The starting design is an antibody Fv that lies across a largely helical face of FliS, the flagellar secretion chaperone of Bacillus subtilis. All structures and binding effects described here are computed predictions, and none has been measured.

Target: MAIQNPYTAYQQNSVNTATPGELTLMLYNGCLKFIRLAAQAIENDDMERKNENLIKAQNIIQELNFTLNRNIELSASMGAMYDYMYRRLVQANIKNDTGMLAEVEGYVTDFRDAWKQAIQSERKDRHGSGGIA

Starting design: VH: QVQLQQSGPRLVRPSQTLSLTCAISGDSISKLFAHWSWIRQSPSRGLEWLGRTTNIWLNINYYAVSVKSRITVNPDTSRNQFTLQLNSVTPEDTALYYCARNGPPEGPNTIFAYWGQGTLVTVSS VL: QSALTQPASVSGSPGQSITISCTGTSSDVGIYAQVSWYQQHPDKAPKVLLYDGSKRPSGVSSRFSGSKSGNTASLTISGLQAEDQADYHCSSLLFNNRWVFGGGTKLTVL

Predicted starting complex, target first:
């Protein structure tokens, strides 16, 4: 079985649903921001800000998961990972556990960097193949 | 039970490429959330994380700044192993090299729960 | 220069408590207290003692405990025993998905 990059999972949705690659990158960055703010809120004993930011992070993970093109085998693996991240954020919120937040932050960072790399590769391919005057 | 078995040369001449292999048993290199790293240890620098890769993604690799111009970490799914290549070695690269795994099922991605046996590599003319 | 600083050595007598520090910058070590601690006996690979600052894996004695104050994480070993003589390393995952280790601390049991 060939390993596909995660950009193809959302790019096929983009072709069918017009979801741009830059929007997905913004979602990853937003998720990271909210996770970091929630961790900071836990350290400051601010449970209201913690919960607010974790709900926002959870909502972003749900959005990423729900917009996957499920007809691609890679999307099953990505969906399983998003589901785990979601459940881990819920657990971190209940337990006020910044270690669980750091774990999820690492995974989201991997996705964001893979997505950024995939966007750059797609731009090179389109520019090189579509450089007609 | 996950086990990591290292192999590779113990002596490398300066300016050559150091290549080490880490064979994985008891789990798959393609396991979700698992990350595969190389770490070395010397008396002068202590433990030094060198880099890692994940197999199921777009070859996303992270390398320590100190070696990033010379290092490659590659998975090999067909052999269930991963490799270290460190180019243009000098005597300062003499160290005990470990491969290591982090991530579930038994821990967060922030700890290295499984280590290879270690390979002492000497860089000398 | 290491992002995590440990004392080069510490010593104690059997039965005493000792503490080993691991200090970093707030931007490198992180607000999350994500320091992990490893014990390494001679000629052995490191073994996890604590993760996420203070969590103990199954099989690790409750004599090992962790805490954090500001940018300093601490490993405390209570009821010091001869077998605790080893090297101790702290580590952290940085915000750029890179790991760093402290320089290590040699614990001598007198």

Binder residues are marked HC (heavy chain) or LC (light chain) and numbered sequentially along each chain; unmarked residues belong to FliS.

HC Phe33 and HC Trp57 cover a hydrophobic patch around Met81. Beside it, Asp110 forms a salt bridge with HC Arg52 and hydrogen bonds with HC His35, HC Tyr62 and LC Asn97. LC Tyr32 rests against Ala39, Ala102 and Glu105, while LC Lys55 and LC Lys68 pair with Asp97 and Glu43.

After LC Tyr32Phe/Leu93Tyr/Phe95Pro, the binder is predicted to hold FliS more tightly than the starting design does. LC Phe32 lacks the hydroxyl that bonded to Glu105, but its ring adds contact with Ile35 and Leu101. LC Tyr93 now bonds to Glu105 and leans on Ala102, where leucine made no lasting contact. LC Pro95 only grazes Arg36 and Glu105. The individual contributions are not separated, and all three replacements enter the baseline, the best design so far.

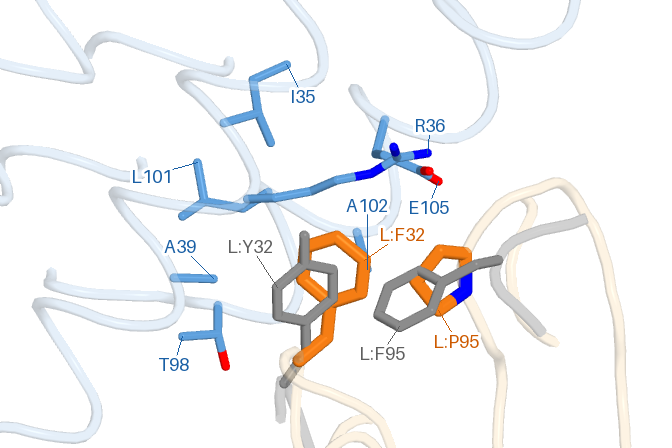
LC Tyr32Phe and LC Phe95Pro near Ile35, Arg36, Leu101 and Glu105, with old side chains gray, new ones orange and target residues blue. Only one of the repeated predictions is pictured each time, with dashes for its possible hydrogen bonds; some don't hold up in repeat predictions, and the text doesn't count them.

The mutant HC Leu32Glu/Asn109His with LC Asn97Tyr is expected to associate far less readily than the baseline. HC Glu32 meets Met81 where leucine touched Ser77, and HC His109 keeps a bond to the Glu103 backbone but leaves Tyr107. LC Tyr97 adds bonds to the backbone of Gly106 and Tyr107, while HC Tyr62 loses its Thr109 bond. A charge against methionine, or extra bulk near Asp110, may outweigh the new bonds.

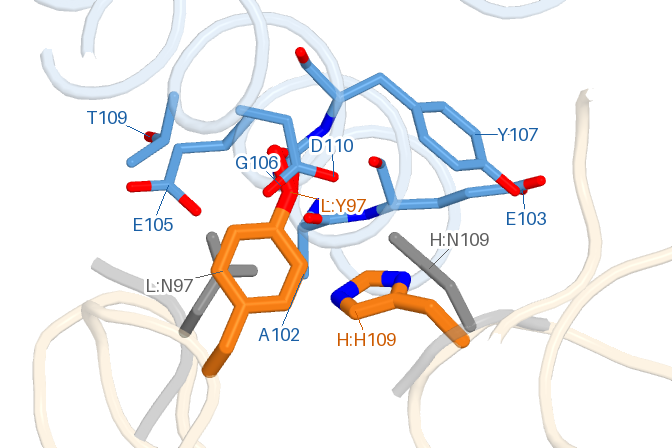
LC Asn97Tyr and HC Asn109His beside Ala102, Glu103, Gly106, Tyr107 and Asp110.

The binder bearing HC Trp57Ile and LC Ile31Leu underperforms the baseline in the predictions. HC Trp57 spans Leu74, Ser77, Met78, Met81 and Phe111, whereas isoleucine reaches only Leu74 and Ser77. LC Leu31 touches Arg36 as its predecessor does, and the bond from HC His35 to Asp110 disappears. A branched aliphatic side chain may suit the hydrophobic patch less than a flat ring, though either replacement could be responsible.

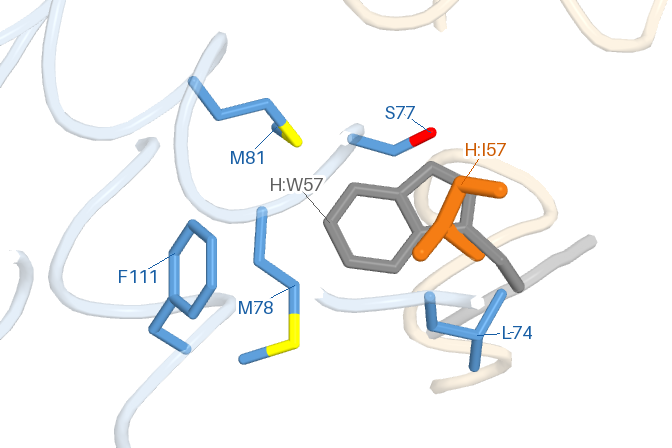
HC Trp57Ile with Leu74, Ser77, Met78, Met81 and Phe111.

The thing to know about HC Glu106Pro with LC Ala33Ser is that the pair leaves the predicted interaction much as it was. Neither HC Glu106 nor the proline engages FliS steadily. LC Ser33 turns a faint contact with Glu43 into a hydrogen bond, which may do little more than replace one to water. The baseline stays.

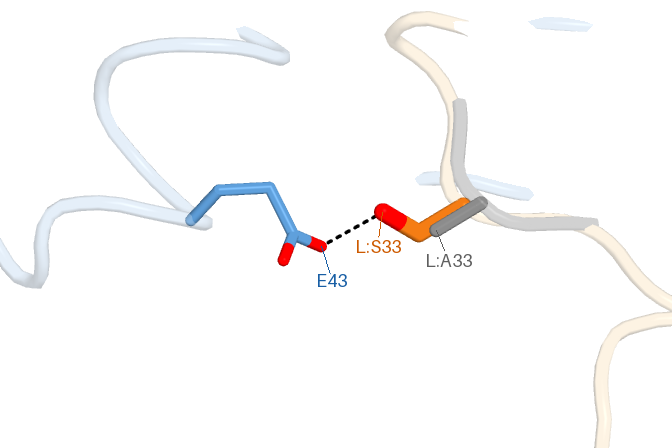
LC Ala33Ser next to Glu43.

After HC Phe33Tyr/Ile60Lys, the modelled grip is looser than the baseline's. HC Tyr33 stays on Met81 and Tyr84 but loses both its packing and its backbone bond with Tyr107. HC Lys60 touches Asp113 without forming a salt bridge, and gives up isoleucine's contacts with Ala114 and Gln117. Both replacements add polarity where nonpolar side chains were packed, a plausible cost.

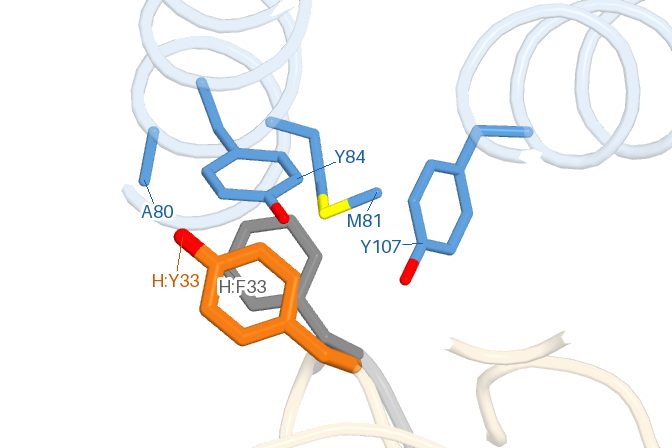
HC Phe33Tyr among Ala80, Met81, Tyr84 and Tyr107.

The LC Gln34Ala mutant is predicted to associate more readily than the baseline, and takes its place. Glutamine bonds to Thr98 and lies against Thr98 and Gly99, whereas alanine merely brushes Ala102. The contacts do not explain the gain, though fitting a long polar side chain here may cost more than its bond returns.

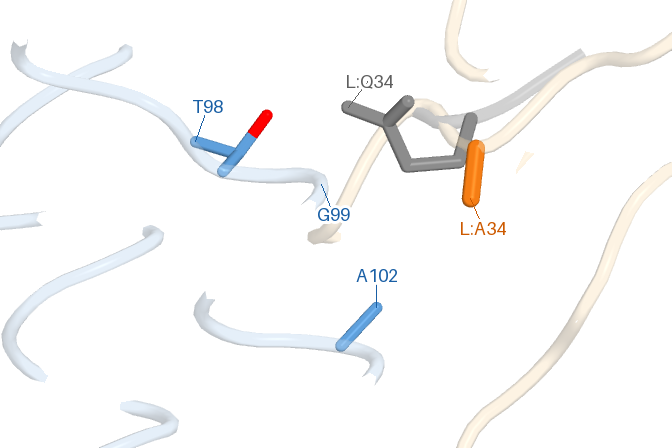
LC Gln34Ala beside Thr98, Gly99 and Ala102.

Carrying HC Thr110Ser and LC Phe32Tyr/Tyr93Arg, the binder falls short of the baseline in computed binding. HC Ser110 loses threonine's contact with Ala102. LC Arg93 also stops packing there, instead bonding to the Ala102 backbone and forming a salt bridge with Glu105, to which LC Tyr32 bonds as well. HC His35 loses Tyr107 and Asp110. Polar links seem a poor exchange for these contacts, although no replacement is isolated here.

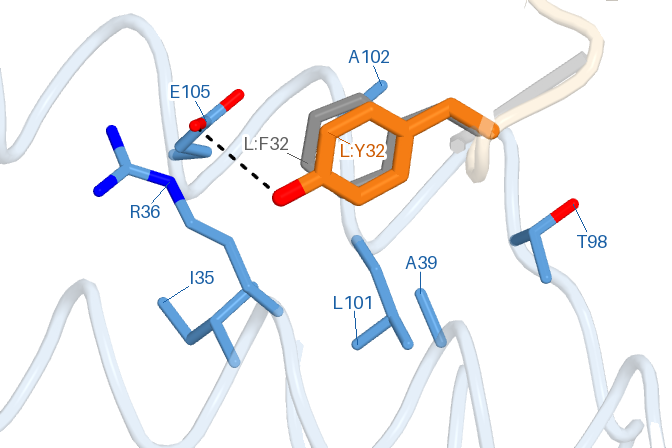
LC Phe32Tyr with Ile35, Ala39, Leu101, Ala102 and Glu105.

What matters about LC Ala34Ser is that it leaves predicted binding essentially unchanged. Serine, like alanine, only skims Ala102, which suggests that small size counts for more than polarity at this position. The baseline keeps alanine.

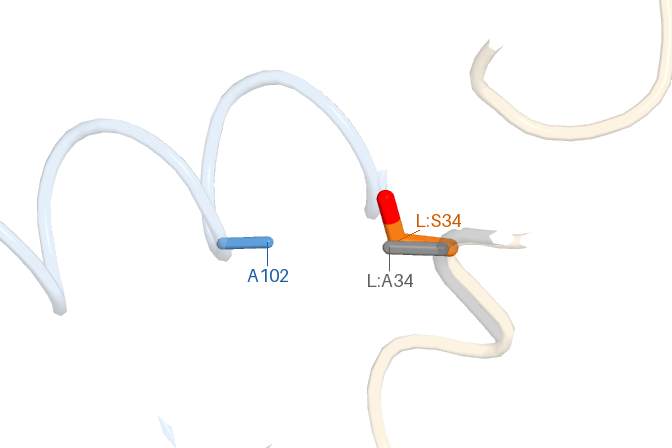
LC Ala34Ser near Ala102.

After HC Thr110Ile with LC Asn96Asp, the binder is expected to hold on far more loosely than the baseline. HC Ile110 keeps the Ala102 contact. LC Asp96 converts asparagine's hydrogen bonds with Arg36 and Arg112 into salt bridges, but also brings a negative charge close to Glu105. That repulsion may outweigh the bridges. The bulkier isoleucine could also disturb its loop, where HC Pro108 loses Glu103.

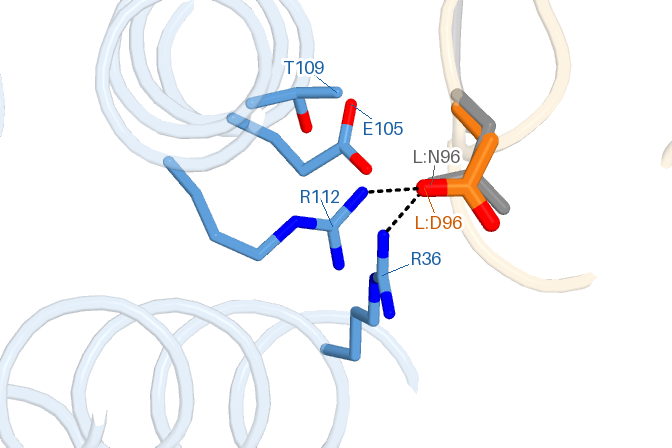
LC Asn96Asp among Arg36, Glu105, Thr109 and Arg112.

The LC Tyr93Lys mutant is computed to associate less readily than the baseline. Lysine still touches Ala102, bonds to its backbone and adds a salt bridge with Glu105. Farther away, HC His35 loses Asp110 and HC Ile60 loses Gln117. As with arginine, a complementary charge brings no net benefit, perhaps because stripping water from it is costly and a ring seats the binder better.

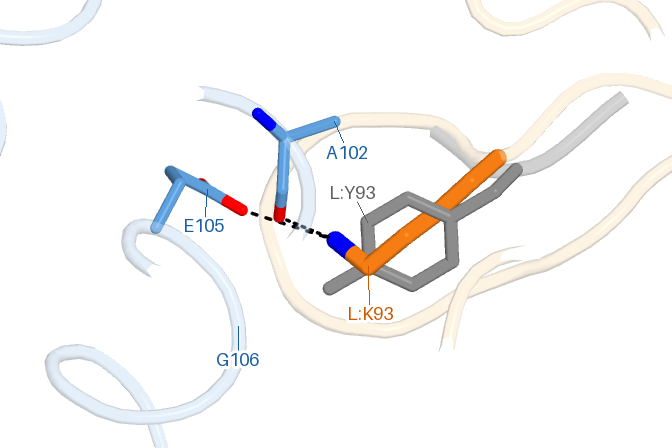
LC Tyr93Lys beside Ala102, Glu105 and Gly106.

The binder bearing LC Phe32Tyr alone performs like the baseline in the predictions, and phenylalanine stays. Tyrosine keeps the same packing and the backbone bond to Thr98, and adds a hydrogen bond to Glu105. The hydroxyl thus appears optional, which points to the accompanying replacements as the source of the earlier gain and loss involving this position.

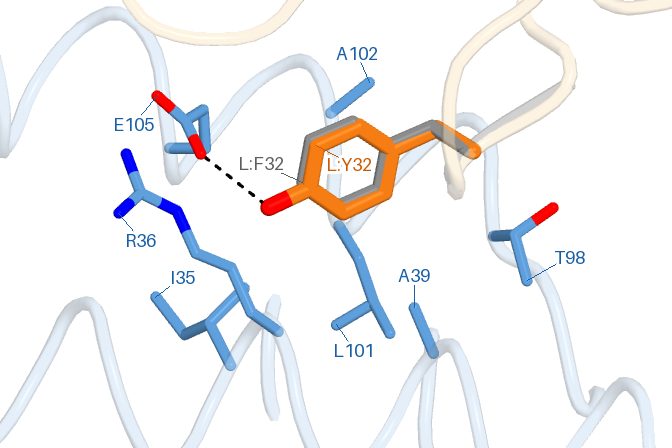
LC Phe32Tyr against Ile35, Ala39, Thr98, Leu101 and Glu105.

The main point about LC Ala33Ser/Asn96Gly is that it strengthens the predicted interaction, so both replacements join the baseline. LC Ser33 makes only glancing contact with Glu43. LC Gly96 gives up the bonds to Arg36 and Arg112 but retains its backbone bond to Glu105, and neighboring LC Asn97 gains contacts with Gly106 and Thr109. Glycine may let the loop settle against the helix. It is the likelier contributor, since the serine brought no gain in an earlier pairing, but neither is introduced alone.

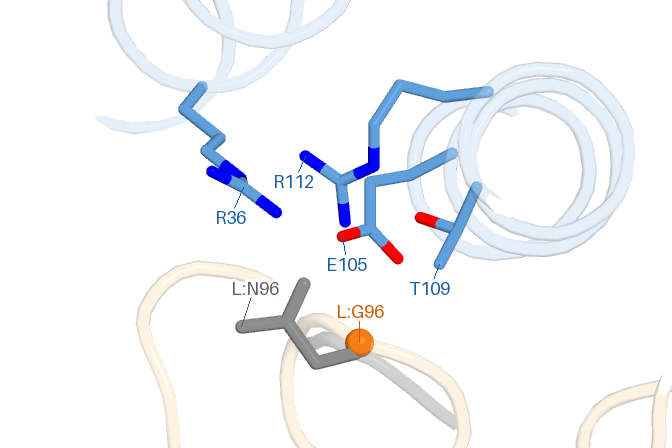
LC Asn96Gly with Arg36, Glu105, Thr109 and Arg112.

After HC Phe33Tyr with LC Tyr93Lys, the modelled hold on FliS is weaker than the baseline's. HC Tyr33 gains a bond to the Ala80 backbone but no longer packs against Tyr107. LC Lys93 forms a salt bridge with Glu105 and trades packing on Ala102 for a bond to its backbone. HC His35 again loses Asp110. The result fits the earlier mutants containing these replacements, where added polarity also failed to help.

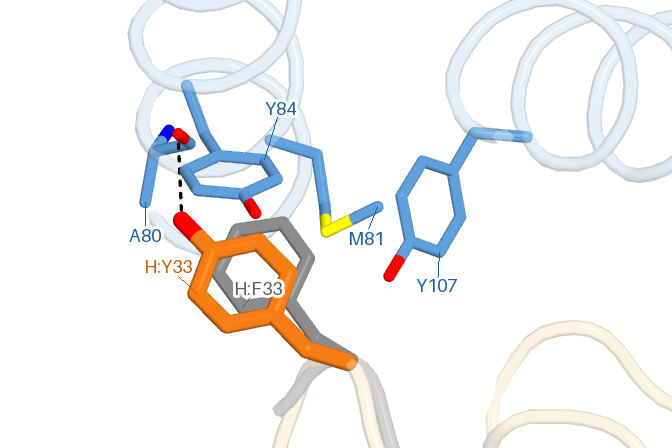
HC Phe33Tyr beside Ala80, Met81, Tyr84 and Tyr107.

The HC Trp57Phe mutant is predicted to associate about as readily as the baseline, which retains tryptophan. Phenylalanine keeps Leu74 but loses Ser77, Met78 and Met81. Lost packing alone therefore seems not to explain the earlier HC Trp57Ile mutant. Either an aromatic ring matters here, or the accompanying LC Ile31Leu carried a cost.

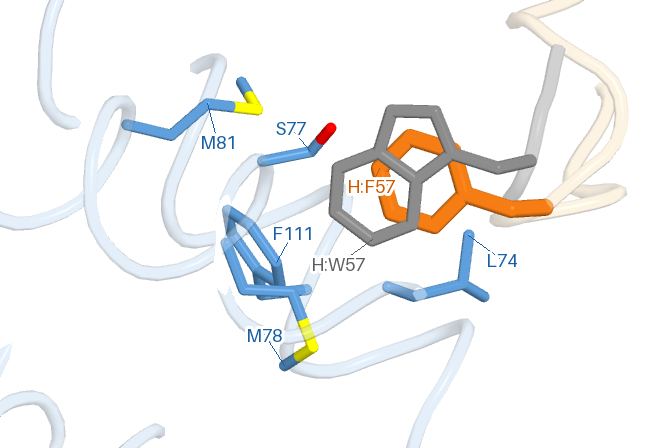
HC Trp57Phe near Leu74, Ser77, Met78, Met81 and Phe111.

The binder bearing LC Gly96Thr is predicted to underperform the baseline. Threonine gains contact with Thr109 but loses the backbone bond to Glu105, and the links from HC His35 to Asp110 and LC Lys68 to Glu43 also break. A branched side chain may prevent the loop shape that glycine allows.

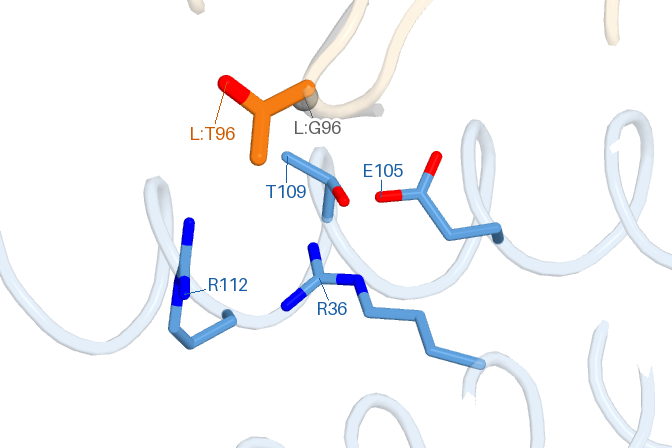
LC Gly96Thr among Arg36, Glu105, Thr109 and Arg112.

The best design overall carries LC Tyr32Phe/Ala33Ser/Gln34Ala/Leu93Tyr/Phe95Pro/Asn96Gly with an unchanged HC. Its predicted binding is far better than that of the start, and its interface is modelled with confidence.

Final design: VH: QVQLQQSGPRLVRPSQTLSLTCAISGDSISKLFAHWSWIRQSPSRGLEWLGRTTNIWLNINYYAVSVKSRITVNPDTSRNQFTLQLNSVTPEDTALYYCARNGPPEGPNTIFAYWGQGTLVTVSS VL: QSALTQPASVSGSPGQSITISCTGTSSDVGIFSAVSWYQQHPDKAPKVLLYDGSKRPSGVSSRFSGSKSGNTASLTISGLQAEDQADYHCSSYLPGNRWVFGGGTKLTVL

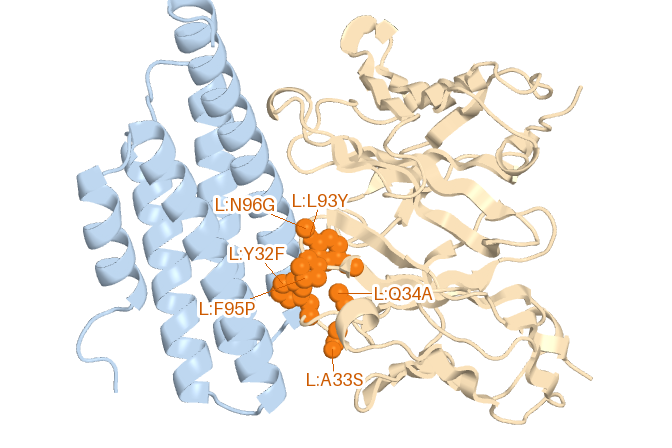
The final complex, with FliS pale blue, the binder pale orange and side chains that differ from the start as orange spheres.

On the LC side, the predictions favor aromatic rings around Ala102 and Glu105: phenylalanine or tyrosine at LC 32, and tyrosine at LC 93. They favor small residues nearby, with alanine or serine at LC 34 and glycine at LC 96. On the HC side, they favor keeping HC Phe33 against Met81, Tyr84 and Tyr107, tryptophan or phenylalanine at HC 57, and HC Ile60 over Ala114. The polar network from HC His35, HC Arg52 and LC Asn97 to Asp110 also looks worth preserving, since loss of the histidine's bond repeatedly accompanies weaker predicted binding.

The predictions disfavor a positive charge at LC 93 and threonine at LC 96. Aspartate at LC 96 and tyrosine at HC 33 are also suspect, though seen only in combinations. On this face of FliS, an extra hydrogen bond or salt bridge is a poor guide to predicted improvement, and side chain size and shape appear to count for more.